# Side-chain swaps in a minibinder against stringent starvation protein A

The target was the GST C-terminal domain of the stringent starvation protein A homolog from Coxiella burnetii.

Target sequence: YPVARSRCRLLMYRIERNFYHSMKIIEEGTPKQAETEREFLTKELIELDPVFGEKTYFMNDDFTLVDCVMAPLLWRLPHLGVHVPPRAAKSMYKYKKLIFERESFKASLSESESEL

Starting binder sequence: MILVNLLRYAAKYDFDDFGGIRFFEIELDEMEEKYKERKKNLGEDDKEEIKRIDKILELVEKAREILKRFRKNGLPDEDIAEFIKIIIDLLNV

Backbone model:
């Protein structure tokens, strides 16, 4: 129990520091800065793939609010030009499909986002 | 930092794009409905489960109130920290 709580906090911190920082640079940086960060983010997502495969949802057999934190990251990847090769991140893509097929996620999208 | 950018990113798309806050709101509403219904089917022999559900419902209501303040006034740092703490506490209830 205490180990699982600590691990979740460390992984959420890693996601905060690495993934959302990179997304900000991709959106607001120069084209060269953005491309460097796309490569970094792709590498980090591939390295994180085993974590997506440990449980049905992110680090849990049940859906939790941590999955609500993950959804914006995964949804925005194509919009940011980040195209993680599916063969390198099979678990991430299985998780992505599971979250995006959820009725609550679909109900949260705008009309233009739902066409993507 | 305490996941401030994750919440700000989720909030960025609330109205016309990805509704990050809306996703949280729908899931919190579904959690509330689920656990209120589960509690109706419990009796005196289920005191620990009732206590657990009451804690879950308390955390859900606190999270919902934070999201209402965010929609009205934006995200002050103390509310973001409290919301993140609620997310983590719900993992361990």
């Amino acid at each position: 129990y205490p180990v699982a709580r600590s691990r979740c906090r460390l992984l959420m911190y890693r996601i905060e520091r690495n993934f959302y920082h990179s997304m900000k640079i991709i959106e607001e940086g120069t084209p060269k800065q953005a491309e460097t960060e796309r490569e970094f983010l792709t590498k980090e997502l591939i390295e994180l793939d085993p974590v997506f495969g440990e449980k049905t949802y992110f680090m849990n057999d049940d859906f939790t609010l941590v999955d609500c934190v993950m959804a914006p990251l995964l949804w925005r990847l194509p919009h940011l030009g980040v195209h993680v090769p599916p063969r390198a991140a099979k678990s991430m893509y299985k998780y992505k499909k599971l979250i995006f097929e959820r009725e609550s996620f679909k109900a949260s999208l705008s009309e233009s986002e739902s066409e993507l | 930092m305490i996941l401030v950018n994750l919440l700000r990113y989720a909030a960025k798309y609330d109205f016309d794009d990805f509704g990050g806050i809306r996703f949280f709101e729908i899931e919190l509403d579904e959690m509330e409905e689920k656990y209120k219904e589960r509690k109706k089917n419990l009796g005196e022999d289920d005191k620990e489960e009732i206590k657990r559900i009451d804690k879950i419902l308390e955390l859900v209501e606190k999270a919902r109130e934070i999201l209402k303040r965010f929609r009205k006034n934006g995200l002050p740092d103390e509310d973001i920290a409290e919301f993140i703490k609620i997310i983590i506490d719900l993992l361990n209830v």

All structures and outcomes below were predicted by computation, and none was tested in the laboratory.

## Alanine in place of Leu3, aspartate in place of Asn5

Following these swaps, the complex was predicted to be less stable, so the starting binder remained the template for further variants. Ala3 lost the leucine's contact with target Met12. Asp5 gave up contact with target Tyr20 and a backbone hydrogen bond to target Glu16, whose negative charge it now faced. Either lost packing or repulsion could have been responsible.

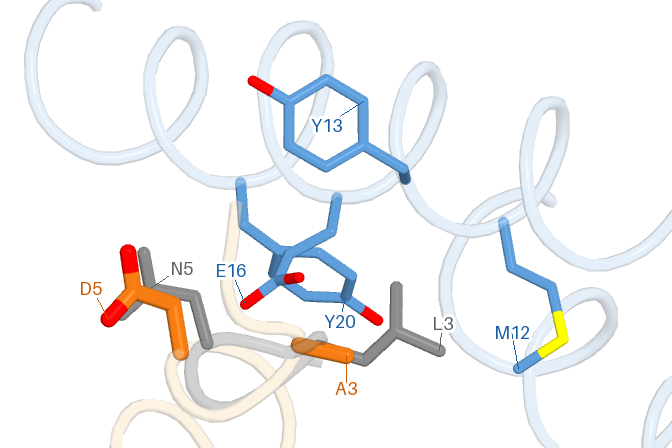
Ala3 and Asp5 (orange) replace Leu3 and Asn5 (gray) near target Met12, Tyr13, Glu16 and Tyr20 (blue). Here and below, any dashes link polar atoms that lie close in one sampled model; the text counts only contacts that most of the models share.

## Threonine in place of Ile87, leucine in place of Asp89

Here the swaps sharply lowered predicted binding. Ile87, in helix 4, had rested against target Leu65 and Val66, while Asp89 had no lasting contact. The variant could not be placed reliably, so a poor match between polar threonine and that hydrophobic patch was only an inference.

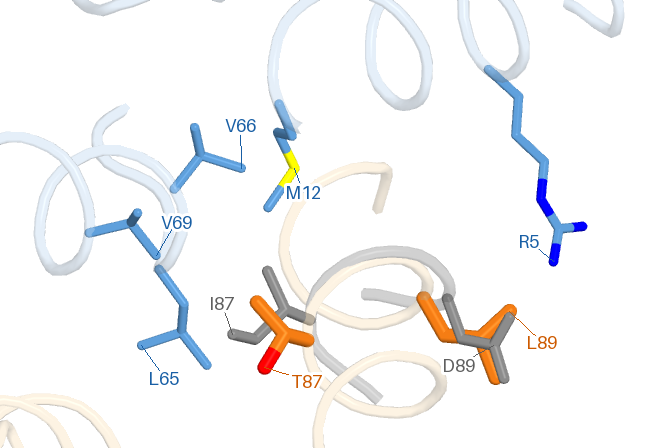
Thr87 and Leu89 are overlaid on the template's pose near target Leu65, Val66 and Val69.

## Histidine in place of Phe15, phenylalanine in place of Ile88

The His15/Phe88 variant was predicted to bind better and became the template. Neither residue at loop position 15 engaged the target consistently. Ile88 had contacted target Arg5 and Arg9, whereas Phe88 contacted only Arg9. An aromatic ring can lie favorably against arginine, but the contacts did not clearly explain the gain.

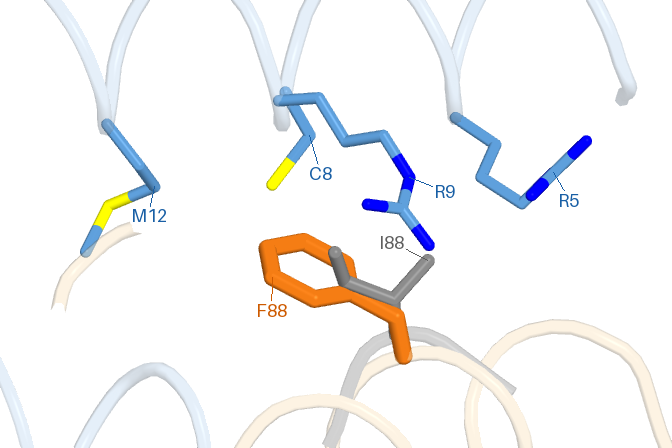
Phenylalanine replaces Ile88 beside target Arg5, Cys8, Arg9 and Met12.

## Tryptophan in place of both Ile87 and Leu91

The modelled complex bearing both tryptophans was likely far looser than the template's. The original side chains had together covered target Thr64, Leu65 and Val66. No dependable binding arrangement emerged, possibly because the rings were too bulky for this patch.

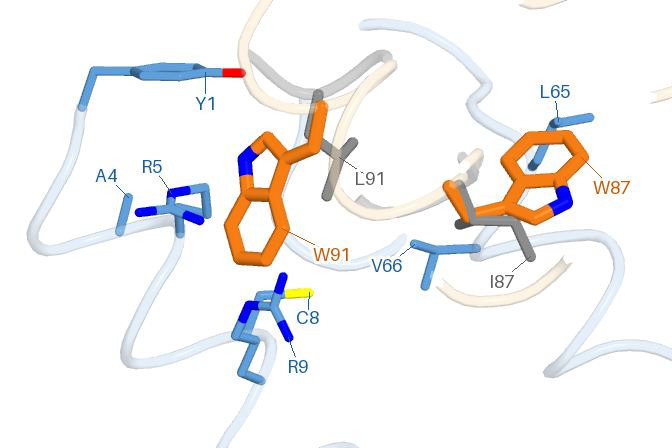
Trp87 and Trp91 are overlaid on the template's pose near target Arg5, Leu65 and Val66.

## Leucine in place of Glu27, lysine in place of Leu91

Following these swaps, the computed complex was much less stable. Binder Glu27, in helix 2, had formed a salt bridge with target Arg102 and a hydrogen bond with target Ser104. Leucine could supply neither, and lysine put a charge where Leu91 had met target Thr64 and Val66. Either might have mattered, but the variant's placement was too uncertain to tell.

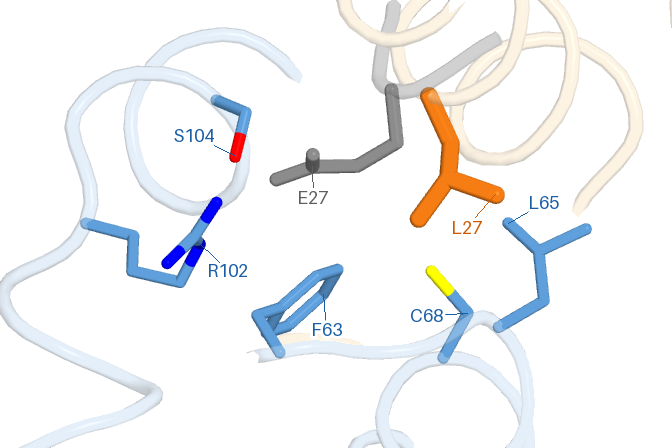
Leucine in place of Glu27 is overlaid on the template's pose near target Phe63, Arg102 and Ser104.

## Methionine in place of Glu27, valine in place of Leu91

Here the pair lowered expected binding. Met27 kept contact with target Phe63, Cys68 and Ser104 but lost the glutamate's polar bonds, although binder Glu30 took over the bridge to target Arg102. The shorter Val91 reached target Thr64 but no longer Val66. Both losses plausibly contributed.

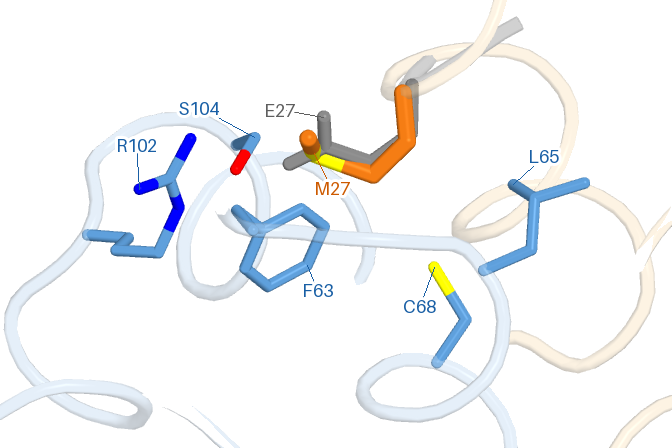
Methionine replaces Glu27 among target Phe63, Cys68, Arg102 and Ser104.

## Phenylalanine in place of Leu6, valine in place of Ala10

The Phe6/Val10 variant was predicted to bind about as well as the template and was not kept. In helix 1, Phe6 retained target Val69 while exchanging target Ile15, Glu16 and Leu73 for Tyr20 and Pro72. Val10 met target Pro72, as alanine had. This surface appeared to tolerate larger hydrophobic groups without rewarding them.

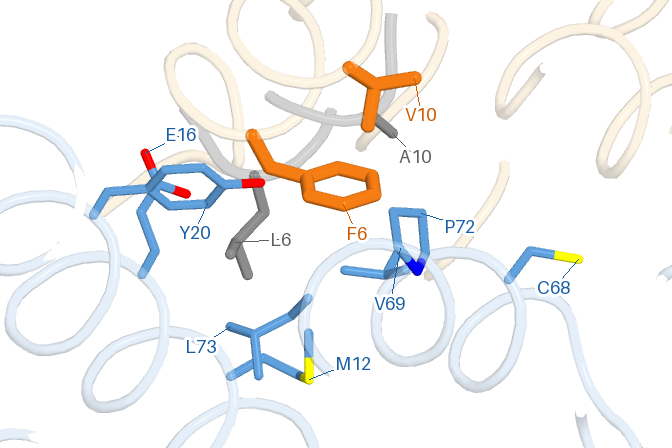
Phe6 and Val10 replace Leu6 and Ala10 near target Tyr20, Val69, Pro72 and Leu73.

## Tyrosine in place of Phe18, methionine in place of Phe23

The modelled complex bearing these swaps was likely no tighter or looser, and the template stood. The binder sat differently, however. Phe23 had occupied a largely hydrophobic site including target Phe63, Cys68, Ala71 and Phe105, whereas Met23 lay against target Cys8 and Met12. Tyr18 lost the phenylalanine's contacts around target Trp75. These changes did not explain the level outcome.

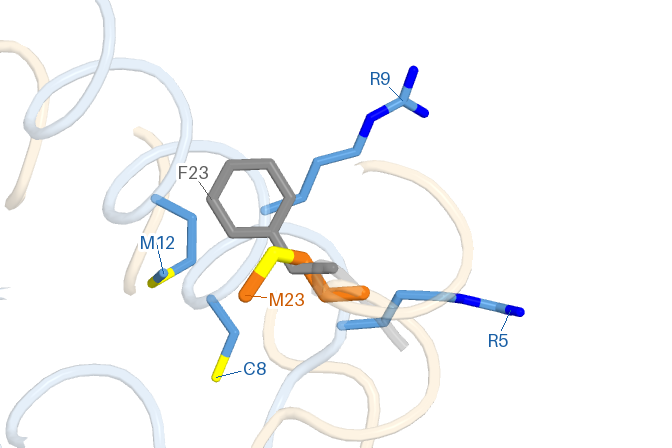
Methionine replaces Phe23 near target Cys8 and Met12, with the template overlaid on the new pose.

## Threonine in place of Asn5, leucine in place of Ile87

Following these swaps, the complex was predicted to be less stable. Thr5 preserved the backbone hydrogen bond to target Glu16 but not the side-chain one. Leu87 touched target Leu65 but lost Val66, suggesting that shape mattered there as well as hydrophobicity. Binder Lys12 and Tyr13 also lost their bonds to target Glu27.

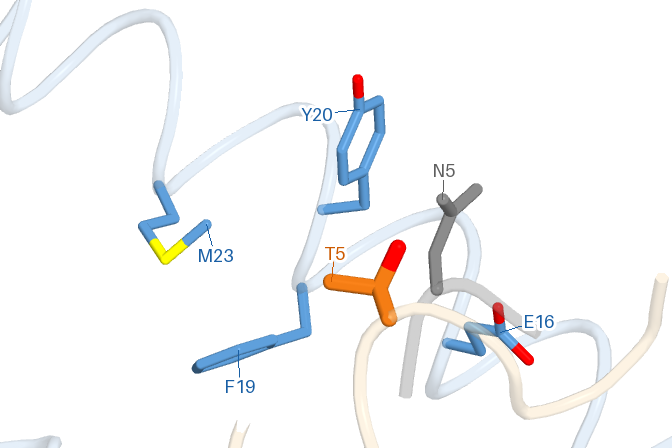
Threonine replaces Asn5 beside target Glu16 and Tyr20.

## Tyrosine in place of Phe24, valine in place of Asn92

Here the swaps kept predicted binding steady and were not carried forward. Tyr24 lost contact with target Leu65 but gained a hydrogen bond to the backbone of target Val69. Val92 stayed against target Tyr1 and Arg5 without the asparagine's hydrogen bonds. Gains and losses may have cancelled.

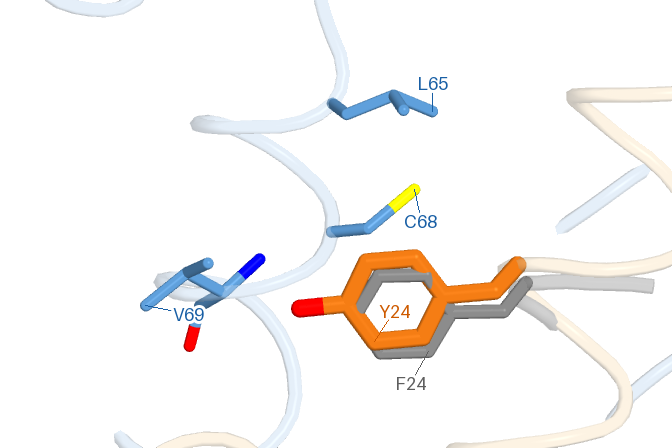
Tyrosine replaces Phe24 beside target Leu65, Cys68 and Val69.

## Leucine in place of Phe23, tryptophan in place of Phe88

The Leu23/Trp88 variant was expected to bind about as well, leaving the template unchanged. The two positions roughly traded sites in a new pose: Leu23 moved to target Cys8 and Met12, while Trp88 left target Arg9 for a surface including Pro72, Trp75 and Phe105. The result therefore did not show whether leucine could fill Phe23's original site.

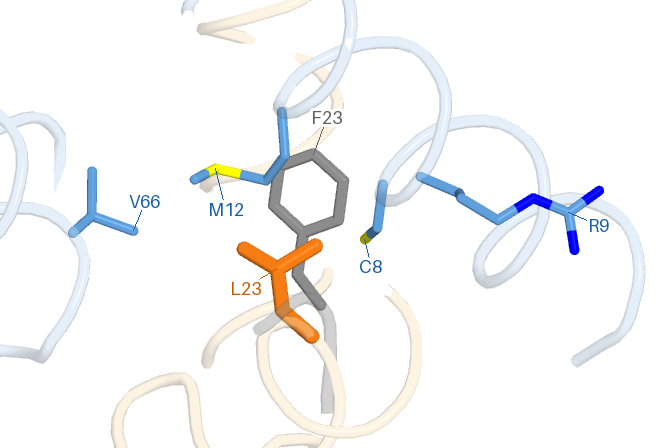
Leucine replaces Phe23 near target Cys8 and Met12, with the template overlaid on the new pose.

## Glycine in place of Ala10, aspartate in place of Arg22

The computed complex bearing these swaps was likely about as tight as the template's, and neither was kept. The binder again shifted. Ala10 had contacted target Pro72, whereas Gly10 only grazed target Met59. Asp22 lost the arginine's contact with target Ser108 and its hydrogen bond to the target Ala107 backbone. The contacts left the outcome unexplained.

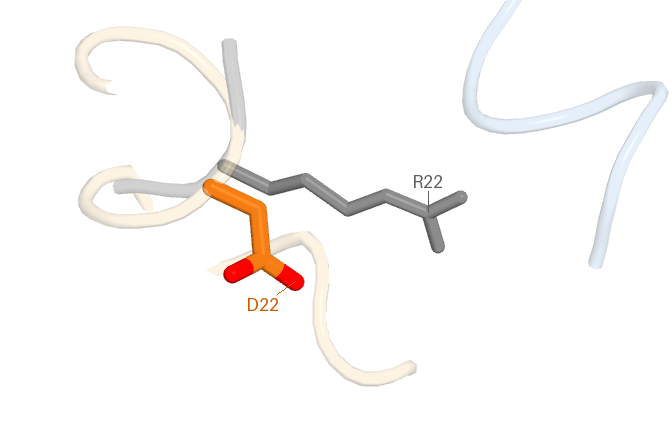
Aspartate replaces Arg22, with the template overlaid on the new pose and no target residue near enough to draw.

## Glutamate in place of Asp16, phenylalanine in place of Ile26

Following these swaps, the modelled complex was about equally stable, so the template was retained. Glu16, like aspartate, only skimmed the target. Phe26 added target Ser108 to the existing contacts with Ser104 and Ala107, but these small residues perhaps offered a ring little to bury against.

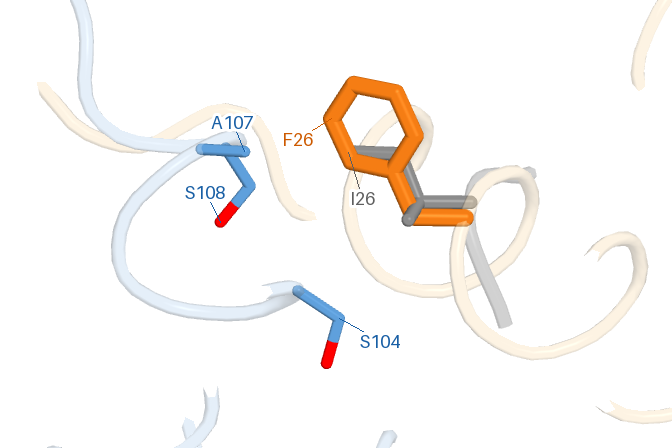
Phenylalanine replaces Ile26 beside target Ser104, Ala107 and Ser108.

## Tyrosine in place of Phe23, aspartate in place of Glu27

Here the pair left predicted binding about level and was not adopted. The binder took a different pose in which neither new residue held a contact, abandoning the old side chains' interactions around target Phe63, Arg102 and Ser104. Why this carried no apparent cost was unclear.

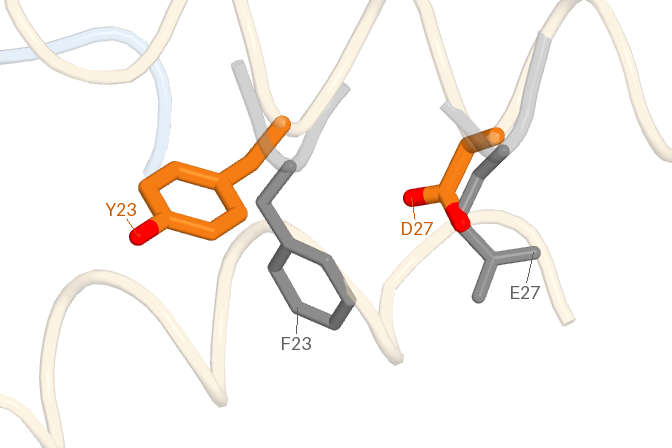
Tyr23 and Asp27 replace Phe23 and Glu27, with the template overlaid on the new pose and no target residue near enough to draw.

## Alanine in place of Asn5, leucine in place of Lys12

The Ala5/Leu12 variant was predicted to bind better and became the template. Ala5 kept the backbone hydrogen bond to target Glu16 and the contact with target Tyr20, suggesting that the asparagine's amide was dispensable. Leu12 lost the lysine's salt bridge to target Glu27. Elsewhere, binder Arg22 and Arg71 gained bridges to target Glu111, and binder Asp16 replaced Asp17 as the partner of target Arg76. Neither swap could be credited alone.

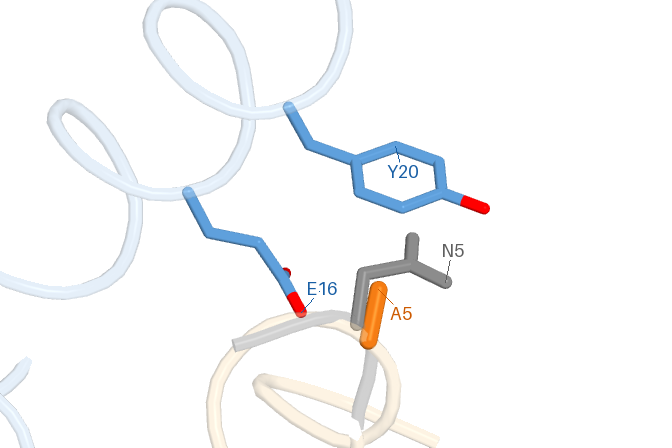
Alanine replaces Asn5 beside target Glu16 and Tyr20.

## Alanine in place of Ile2, arginine in place of Leu6

The modelled complex bearing these swaps was likely far looser than the template's. Ala2 gave up only a glancing contact with target Tyr13. Arg6 left the leucine's hydrophobic partners, target Val69 and Leu73, for target Tyr20 and the like-charged Arg17, while binder Leu3 lost hold of target Met12 and Glu16. Placing a charge at a hydrophobic position seemed the likelier cause.

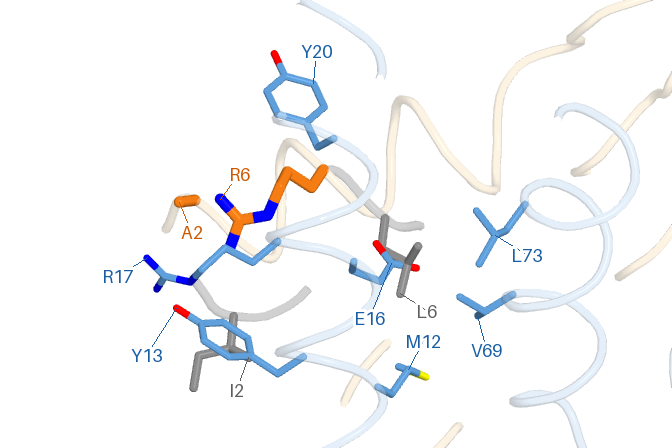
Ala2 and Arg6 replace Ile2 and Leu6 near target Tyr13, Arg17, Tyr20, Val69 and Leu73.

## Proline in place of Ile2, lysine in place of Leu12

Following these swaps, the complex was predicted to be more stable, and both were kept. Pro2 settled against target Tyr13, which isoleucine had only brushed. The restored Lys12 did not recover its salt bridge, and the bridges from binder Asp16 and Arg22 disappeared. Proline often stacks well on aromatic rings and may have helped, though it was not tested alone.

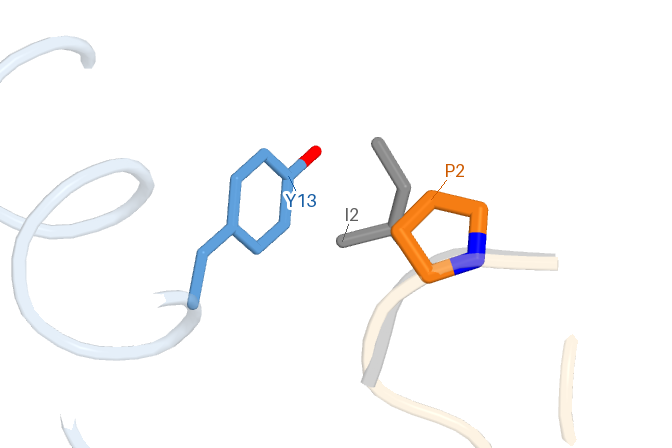
Proline replaces Ile2 beside target Tyr13.

## The resulting design and the target's preferences

This last variant was the best overall and was predicted to bind far better than the starting binder. It differed from the start by Pro2, Ala5, His15 and Phe88, and its interface was modelled with confidence.

Final binder sequence: MPLVALLRYAAKYDHDDFGGIRFFEIELDEMEEKYKERKKNLGEDDKEEIKRIDKILELVEKAREILKRFRKNGLPDEDIAEFIKIIFDLLNV

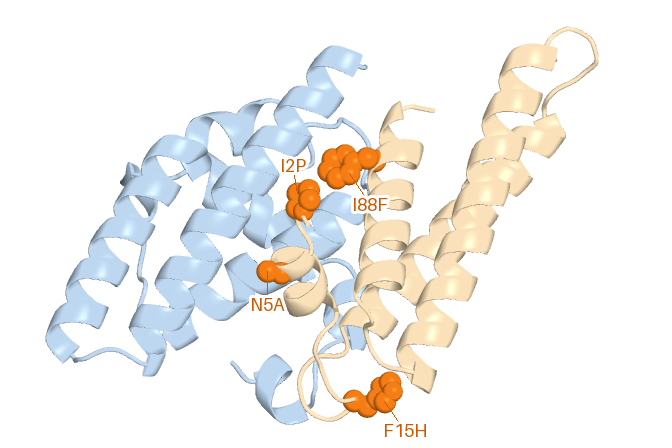
The final complex shows the target in pale blue, the binder in pale orange and the side chains that differ from the start as orange spheres.

Near the binder's N-terminus, the predictions favored proline at position 2 against target Tyr13, leucine at 3 against target Met12, alanine at 5 and a hydrophobic residue at 6 against target Val69. Backbone hydrogen bonds tied this stretch to target Glu16, and binder Tyr9, which was never varied, reached target Arg76.

In helix 2, the favored design set Phe23 and Phe24 on the hydrophobic surface around target Cys68, with binder Glu27 bonded to target Arg102 and Ser104. Every variant altering Phe23 changed pose without a predicted gain. In helix 4, the predictions favored the aliphatic Ile87 and Leu91 over target Thr64 to Val66, and Phe88 beside target Arg9. Every variant altering position 87 or 91 fared worse.

The predictions disfavored polar, bulky or reshaped side chains at those two positions, an acid at 5, a positive charge at 6 and a nonpolar residue at 27. Because all swaps came in pairs, each single-position preference remained an inference.